Mutating a nanobody against a DRBM domain-containing protein

Target, a DRBM domain-containing protein from leotiomyceta: MAYKSSSSSSSKQAAPATPWQDRLKQTCRELQVQEPTFQLVSDRRGGRTAWSSKVTVYGTELSARFWYDGKNTNNAKEDAAEVALTWLNSGASSPSTSRGGW

Starting nanobody, numbered sequentially along the chain: EVQLVESGGGLVQPGGSLRLSCAASDYPLSKYSTGWYRQAPGKGREFVAAILVSGLTVYADSVKGRFTISRDNSKNTVYLQMNSLRAEDTAVYYCAAFNLLSPGLDYWGQGTQVTVSS

Co-folded model of the target and the binder:
């Protein structure tokens, strides 16, 4: 598949940036696979709620690497999308050397 | 710079087979995802098949079960085996190399003609 970076996004002022989710969705469309399905997950720790996300792509469920506060659930989806694209591109099941090794 | 050369196109009868090759110079195709696209006269370019860096293969619905993509790293070549060819498979077939993590860094061959005709 040819994947072109287009700079003609029509982002709205109030909407958060979703570059990884956008890339993943476009990749799935261009490869004619089902669009990704995201599932937010939560965990309560010491009176606080943390959020992460799973994403299902090409029959494989992948999980974001990090947990986020409730104001940043879009970041959880972005994390999951980056994990999924990395897996599609290289088959790596863990991008930890690029994100989790610090 | 990656330079891609397609070969293996030609004229074939319906039900026949062809194998297309996409050979690269100056860079290992094992470091890129490689895809095949086709364009028939008067139509837009259409995705056919891809083999990702991971080795995962994906196919357009119109070719599943008939076409098989593969990679031979020792020859730095990606193949498209096309079986049970139909008239609607007639097109110029293009090879492309791309990286899903770095969009906009695509390389394209010049294309090879496949004609399926009685």
């Amino acid at each position: 598949m040819a994947y072109k970076s287009s700079s003609s996004s029509s982002s709205k002022q109030a909407a958060p940036a979703t570059p990884w989710q956008d890339r993943l969705k476009q990749t799935c469309r261009e490869l004619q696979v089902q669009e990704p399905t995201f599932q937010l997950v939560s965990d309560r720790r010491g009176g606080r709620t943390a959020w992460s996300s799973k994403v299902t792509v090409y029959g494989t469920e992948l999980s974001a690497r990090f947990w986020y506060d409730g104001k940043n659930t879009n970041n959880a989806k972005e994390d999951a999308a980056e994990v999924a694209l990395t897996w599609l591109n290289s088959g790596a099941s863990s991008p930890s050397t690029s994100r989790g090794g610090w | 710079e990656v330079q891609l050369v397609e070969s293996g196109g030609g004229l074939v009868q319906p039900g026949g087979s062809l194998r297309l090759s996409c050979a690269a110079s100056d860079y290992p195709l094992s470091k890129y995802s490689t895809g095949w696209y086709r364009q028939a006269p008067g139509k837009g370019r259409e995705f056919v098949a891809a083999i990702l860096v991971s080795g995962l293969t994906v196919y357009a619905d119109s070719v599943k079960g008939r076409f098989t993509i593969s990679r031979d790293n020792s020859k730095n070549t990606v193949y498209l085996q096309m079986n049970s060819l139909r008239a609607e498979d007639t097109a110029v077939y293009y090879c492309a190399a791309f990286n899903l993590l770095s969009p906009g860094l695509d390389y394209w061959g010049q294309g090879t003609q496949v004609t399926v005709s009685s």

All structures and binding outcomes here were predicted from modeled complexes, and none was measured.

Trial 1 made F98H in the binder's CDR3, where the phenylalanine had no consistent contact with the target. Predicted affinity was lower than for the parent, the starting design, which was kept. The variant could not be placed reliably, and the contacts did not explain why.

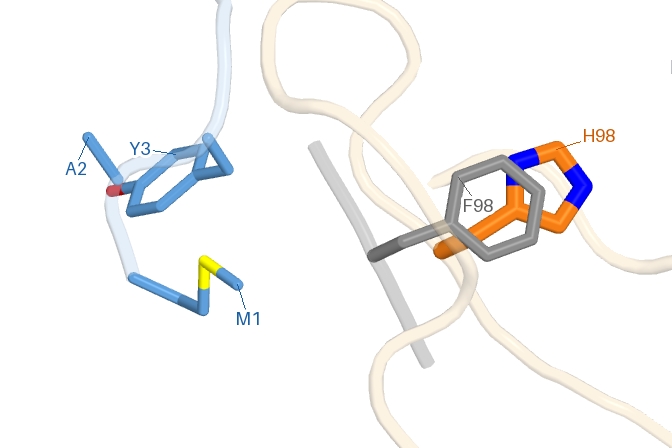
F98H near target M1, A2 and Y3, with the old side chain in gray, the new one in orange and target residues in blue. Here and below, any dashes link polar atoms that lie close in one sampled model; the text goes by what most predictions agree on, which may be fewer bonds.

Trial 2 tested L101N, replacing a CDR3 leucine that rested against the target's helical residues W20, L85 and N89. The mutation was expected to reduce affinity and was dropped. No dependable pose emerged. A small polar amide was probably a poor partner for the hydrophobic tryptophan and leucine.

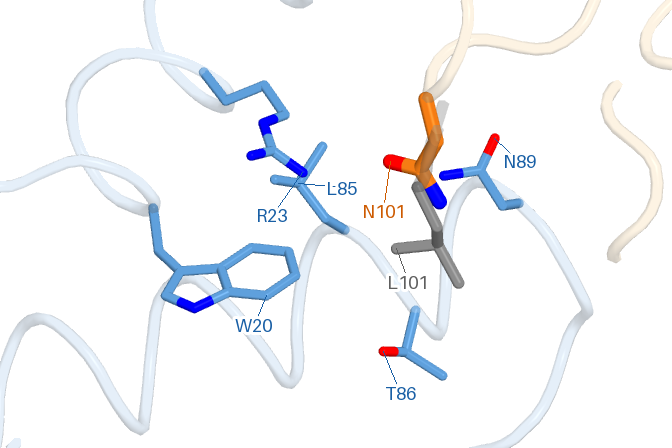
L101N with target W20, R23, L85, T86 and N89.

Trial 3 combined L56T/F98Y. Binder L56, in CDR2, lay against target Y58, while F98 had no regular partner. The pair had lower predicted affinity, and the parent stayed. Its placement was uncertain. Threonine would offer the tyrosine less nonpolar surface, but the two mutations could not be judged separately.

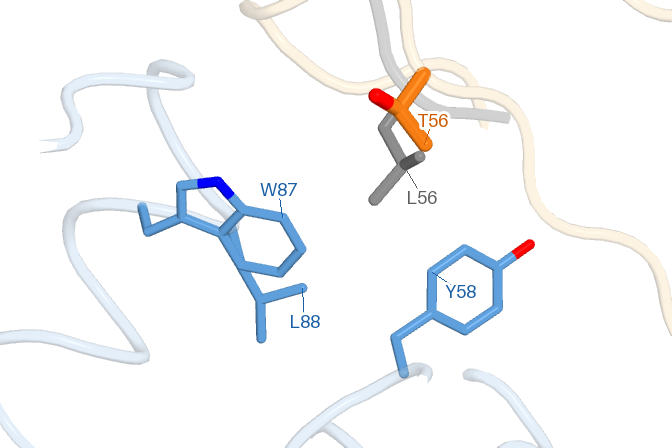
L56T laid onto the earlier design's pose, with target Y58, W87 and L88.

Trial 4 added a methyl group in CDR3 with G104A, at a glycine that did not steadily touch the target. Predicted affinity was essentially unchanged, and the parent was retained. Alanine made no lasting contact either, suggesting that this position contributed little directly.

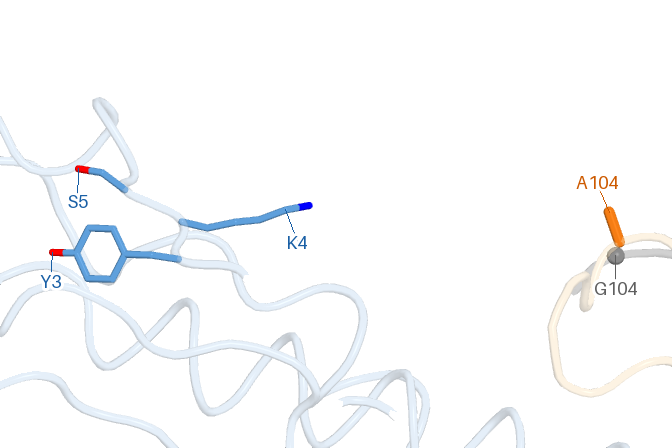
G104A near target Y3, K4 and S5.

In trial 5, L101Y put an aromatic ring in place of the leucine facing target W20, L85 and N89. Predicted affinity was lower, so leucine stayed. The modeling did not settle on a pose. Since asparagine had also fared worse, the site seemed to prefer a nonpolar side chain of moderate size.

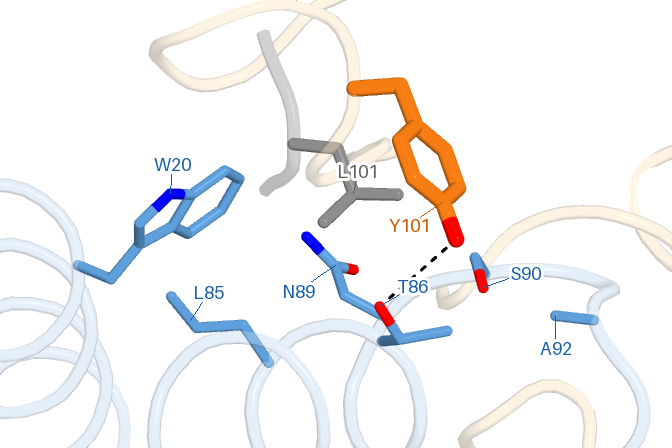
L101Y with target W20, L85, T86, N89, S90 and A92.

Trial 6 made L100Q in CDR3. This leucine nestled among target T27, L85, L88 and N89, and its backbone hydrogen-bonded to N89. Glutamine was expected to reduce affinity and was not kept. No trustworthy complex resulted, plausibly because burying an amide beside the target's leucines was costly.

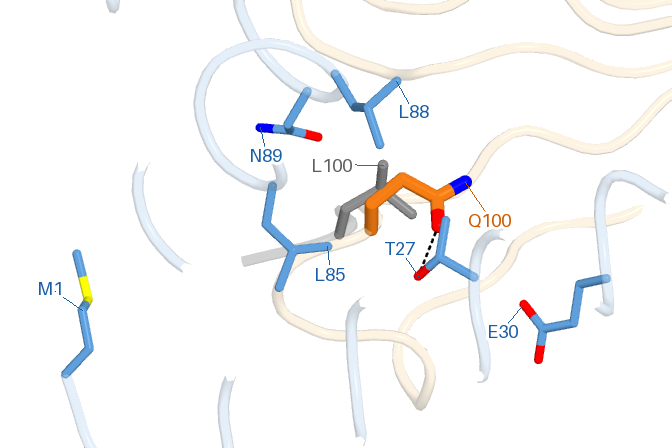
L100Q with target M1, T27, E30, L85, L88 and N89.

Trial 7 tested V58F in CDR2, where the binder's valine touched target L31 and Y58. Predicted affinity was much higher, and the variant became the parent. Phenylalanine kept those contacts and reached target V33 as well. Binder S54 gained a hydrogen bond to the backbone of target L88, while binder L56 lost contact with target Y58. The ring likely filled a hydrophobic patch that valine had only partly covered.

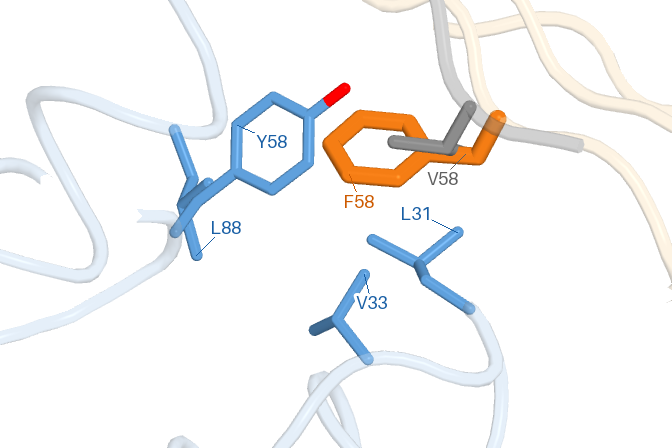
V58F with target L31, V33, Y58 and L88.

Trial 8 made F58N, exchanging the ring that contacted target L31, V33 and Y58 for an amide. This was expected to reduce affinity sharply, and phenylalanine stayed. Asparagine hydrogen-bonded to the backbone of target L31 and still touched target Y58, but it lost V33 and the pose shifted. The binder picked up contacts at target E30 and L31, while its residues 52 to 54 gave up interactions with target L88 and N89. The new hydrogen bonds apparently could not replace the ring's packing.

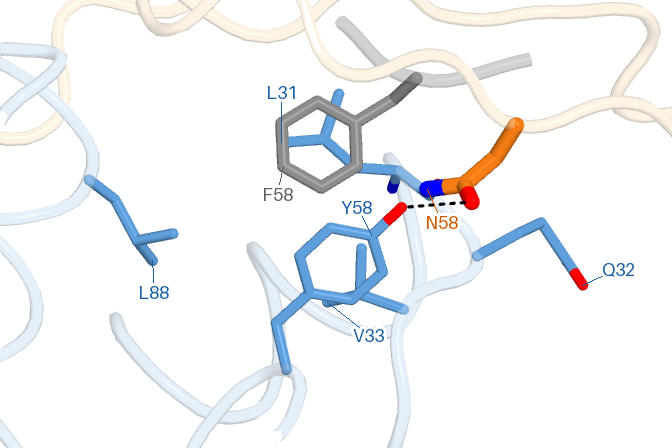
F58N with target L31, Q32, V33, Y58 and L88.

In trial 9, L100F enlarged the leucine seated against target T27, L85, L88 and N89. The variant had lower predicted affinity and was set aside. The ring traded target L85 for L31, and the binder moved. Binder Y37 gained a hydrogen bond to the backbone of target E30, but binder V53 and S54 lost theirs to target L88 and N89. The extra bulk may have pushed CDR2 out of position.

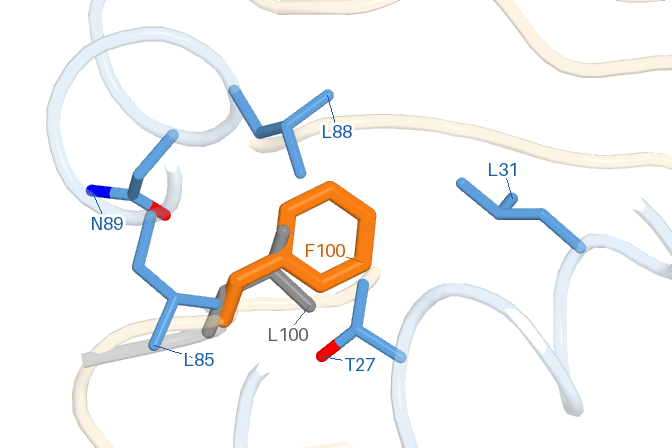
L100F with target T27, L31, L85, L88 and N89.

Trial 10 made S33A in CDR1, at a serine that only grazed target N89. Predicted affinity was lower, and serine was retained. Alanine had no steady partner. Binder L56 regained target Y58 and the backbone of binder N99 bonded to target R23, but the S54 bond to target L88 and the L100 contact with target L85 disappeared. A polar group near N89 may have helped, although the contacts gave no clear cause.

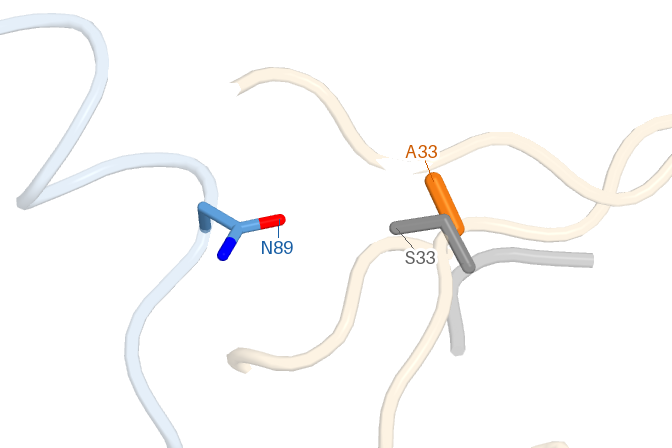
S33A beside target N89.

Trial 11 tested L52Y, at a CDR2 leucine that leaned on target L88. Predicted affinity was far lower, so the parent stood. The variant had no reliable placement. Tyrosine was perhaps too large or too polar for a close fit between two leucines.

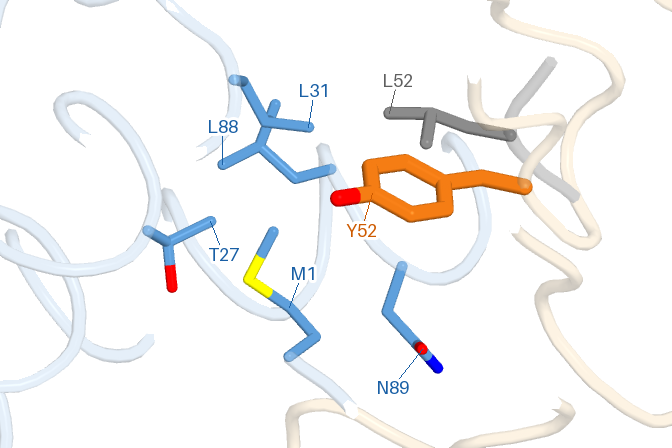
L52Y with target M1, T27, L31, L88 and N89.

Trial 12 paired V53Q/F58R in CDR2. Binder V53 touched target S90 and shared a backbone hydrogen bond with target N89, while F58 covered target L31, V33 and Y58. The pair was expected to reduce affinity greatly and was discarded. Its pose remained unresolved. A charge on that hydrophobic patch was a plausible cause, but glutamine could also have contributed.

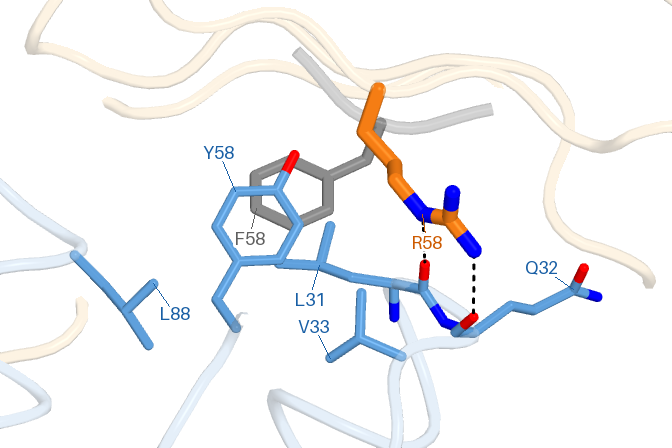
F58R with target L31, Q32, V33, Y58 and L88.

Trial 13 made L100T, shortening the side chain that met target T27, L85, L88 and N89. Predicted affinity was much lower, and leucine stayed. Threonine hydrogen-bonded to the backbone of target L85, and binder L52 reached target L31, but the leucine's packing was gone. Taken with glutamine and phenylalanine, this suggested that both hydrophobicity and shape mattered here.

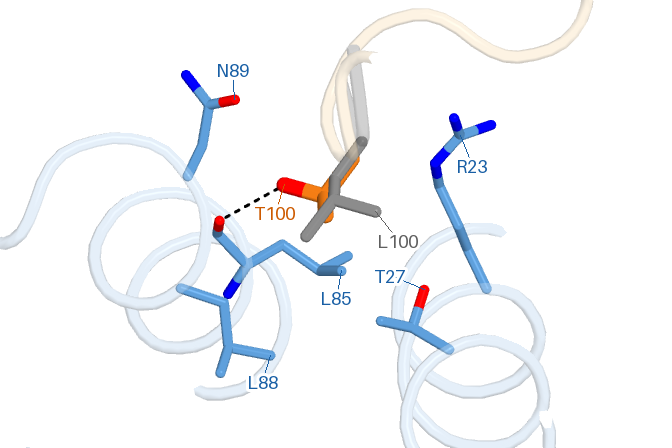
L100T with target R23, T27, L85, L88 and N89.

Trial 14 tested P103I, replacing a CDR3 proline that lay against target R23. Isoleucine was expected to reduce affinity and was not carried forward. It merely brushed the arginine. Proline's ring may have supplied a closer contact while also restraining the loop.

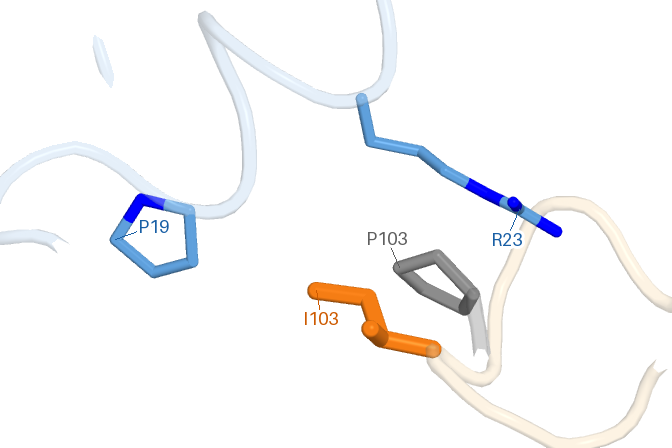
P103I with target P19 and R23, the old binder laid onto the new pose.

Trial 15 combined V53A/S54N in CDR2. Both original residues touched target S90 and made backbone hydrogen bonds with target N89, and S54 also bonded to the backbone of target L88. Predicted affinity was higher, and this variant became the parent. Binder A53 now rested on target N89. Binder N54 lay against target W87 and L88, hydrogen-bonded to the W87 backbone, and paired its own backbone with those of L88 and S90. Elsewhere, binder N99 bonded to target N89 and L52 reached target L31, while L100 lost target L85. The loop seemed to fit the end of the target helix better, though neither mutation could be credited alone.

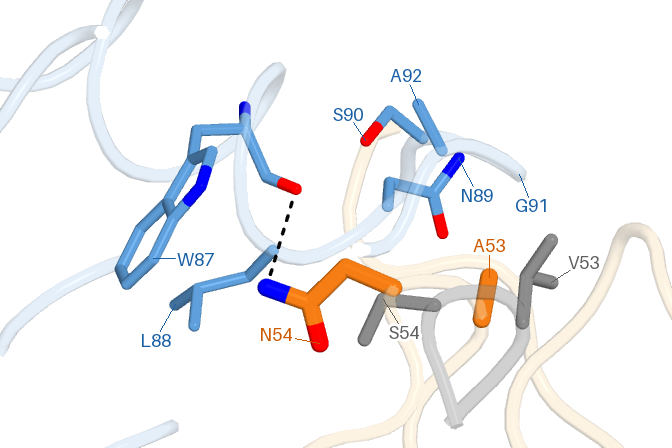
V53A/S54N with target W87, L88, N89, S90, G91 and A92.

Trial 16 made L100T in this parent, where the leucine contacted target T27, L88 and N89 and its backbone bonded to R23 and N89. Predicted affinity was again far lower, and the mutation was dropped. Threonine kept the backbone bonds and the T27 contact and added a bond to the backbone of target L85, but it no longer packed against L88 or N89. That pointed to side-chain packing as the main value of leucine.

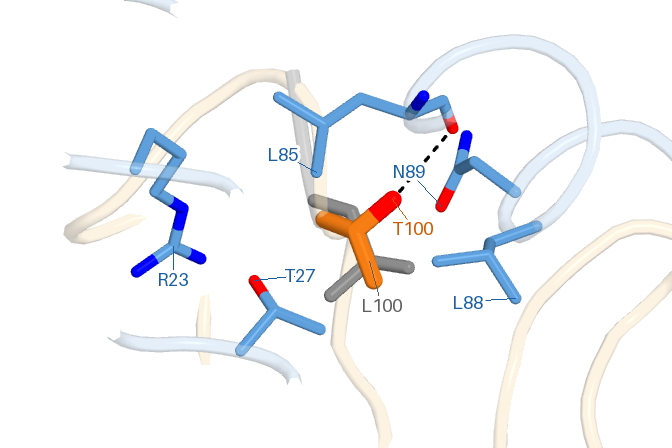
L100T with target R23, T27, L85, L88 and N89.

Trial 17 tested F58Y/P103D, changing the binder's ring over target L31, V33 and Y58 and its proline beside target R23. Together they were expected to reduce affinity substantially, and the parent was kept. No credible pose was obtained, and thus no evidence of a salt bridge to R23. A buried hydroxyl, the loss of proline or both might have been responsible.

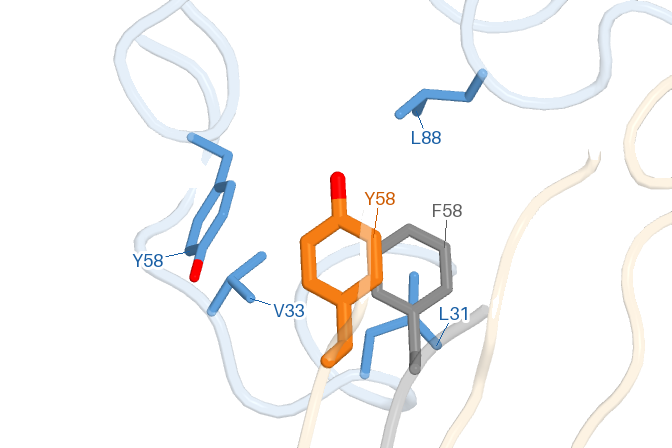
F58Y with target L31, V33, Y58 and L88.

Trial 18 made F58L, offering target L31, V33 and Y58 an aliphatic side chain instead of the ring they had contacted. Predicted affinity was much lower, so phenylalanine remained. The complex could not be modeled with confidence. As with the original valine, hydrophobicity alone appeared insufficient without the ring's reach and flat face.

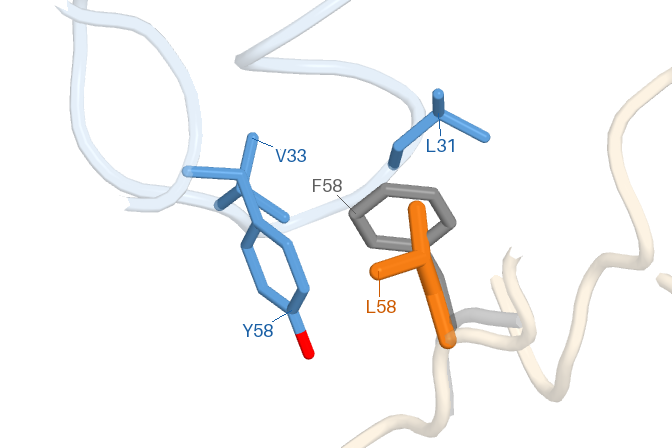
F58L with target L31, V33 and Y58.

Trial 19 tested S33N, at the CDR1 serine in marginal contact with target N89. Asparagine was expected to enhance affinity and was carried forward. It hydrogen-bonded to N89, and binder K31 gained a backbone bond with target S93. Binder A53 moved from target N89 to G91 and A92, while binder L52 and N54 lost their packing against target L31 and L88, respectively. The longer polar side chain probably completed a bond that serine could hardly reach and alanine could not make.

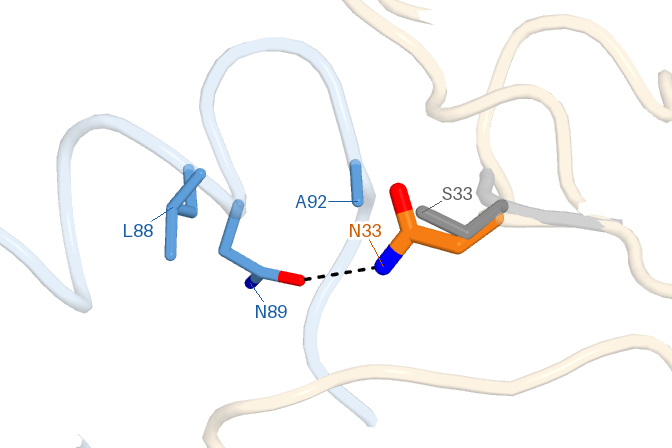
S33N with target L88, N89 and A92, the old binder laid onto the new pose.

The best design overall carried S33N/V53A/S54N/V58F. Its interface was modeled with confidence, and its predicted affinity was much higher than that of the starting nanobody.

Final nanobody: EVQLVESGGGLVQPGGSLRLSCAASDYPLSKYNTGWYRQAPGKGREFVAAILANGLTFYADSVKGRFTISRDNSKNTVYLQMNSLRAEDTAVYYCAAFNLLSPGLDYWGQGTQVTVSS

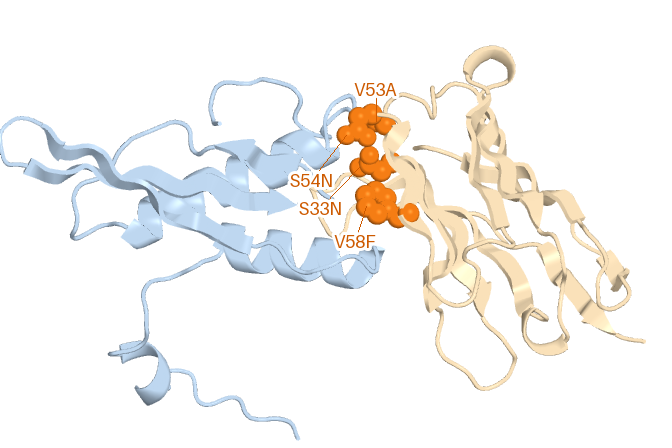
The final complex, with the target in pale blue, the binder in pale orange and side chains that differ from the start as orange spheres.

For this target, the predictions favored closely fitted hydrophobic side chains on the helical surface and its neighboring loops. Binder position 58 did best as phenylalanine, spanning target L31, V33 and Y58. Leucine was favored at binder position 100 against target T27, L85, L88 and N89, at 101 against W20, L85 and N89, and at 52 against L88. Binder F47, never varied, added contact with target L31 and Q32.

Where the target helix gave way to a loop, from W87 to S93, the predictions favored small or neutral polar residues. Asparagine at binder position 33 joined binder N99 in hydrogen-bonding to target N89. Alanine at 53 with asparagine at 54, tested only as a pair, fitted along target W87 to A92.

The predictions argued against replacing the leucines at binder positions 52, 100 and 101 with polar or aromatic residues, and against smaller side chains at 58. They also favored keeping binder F98 and P103, although neither had a steady target contact in the final model. At positions 58 and 100, a new hydrogen bond did not make up for lost hydrophobic packing.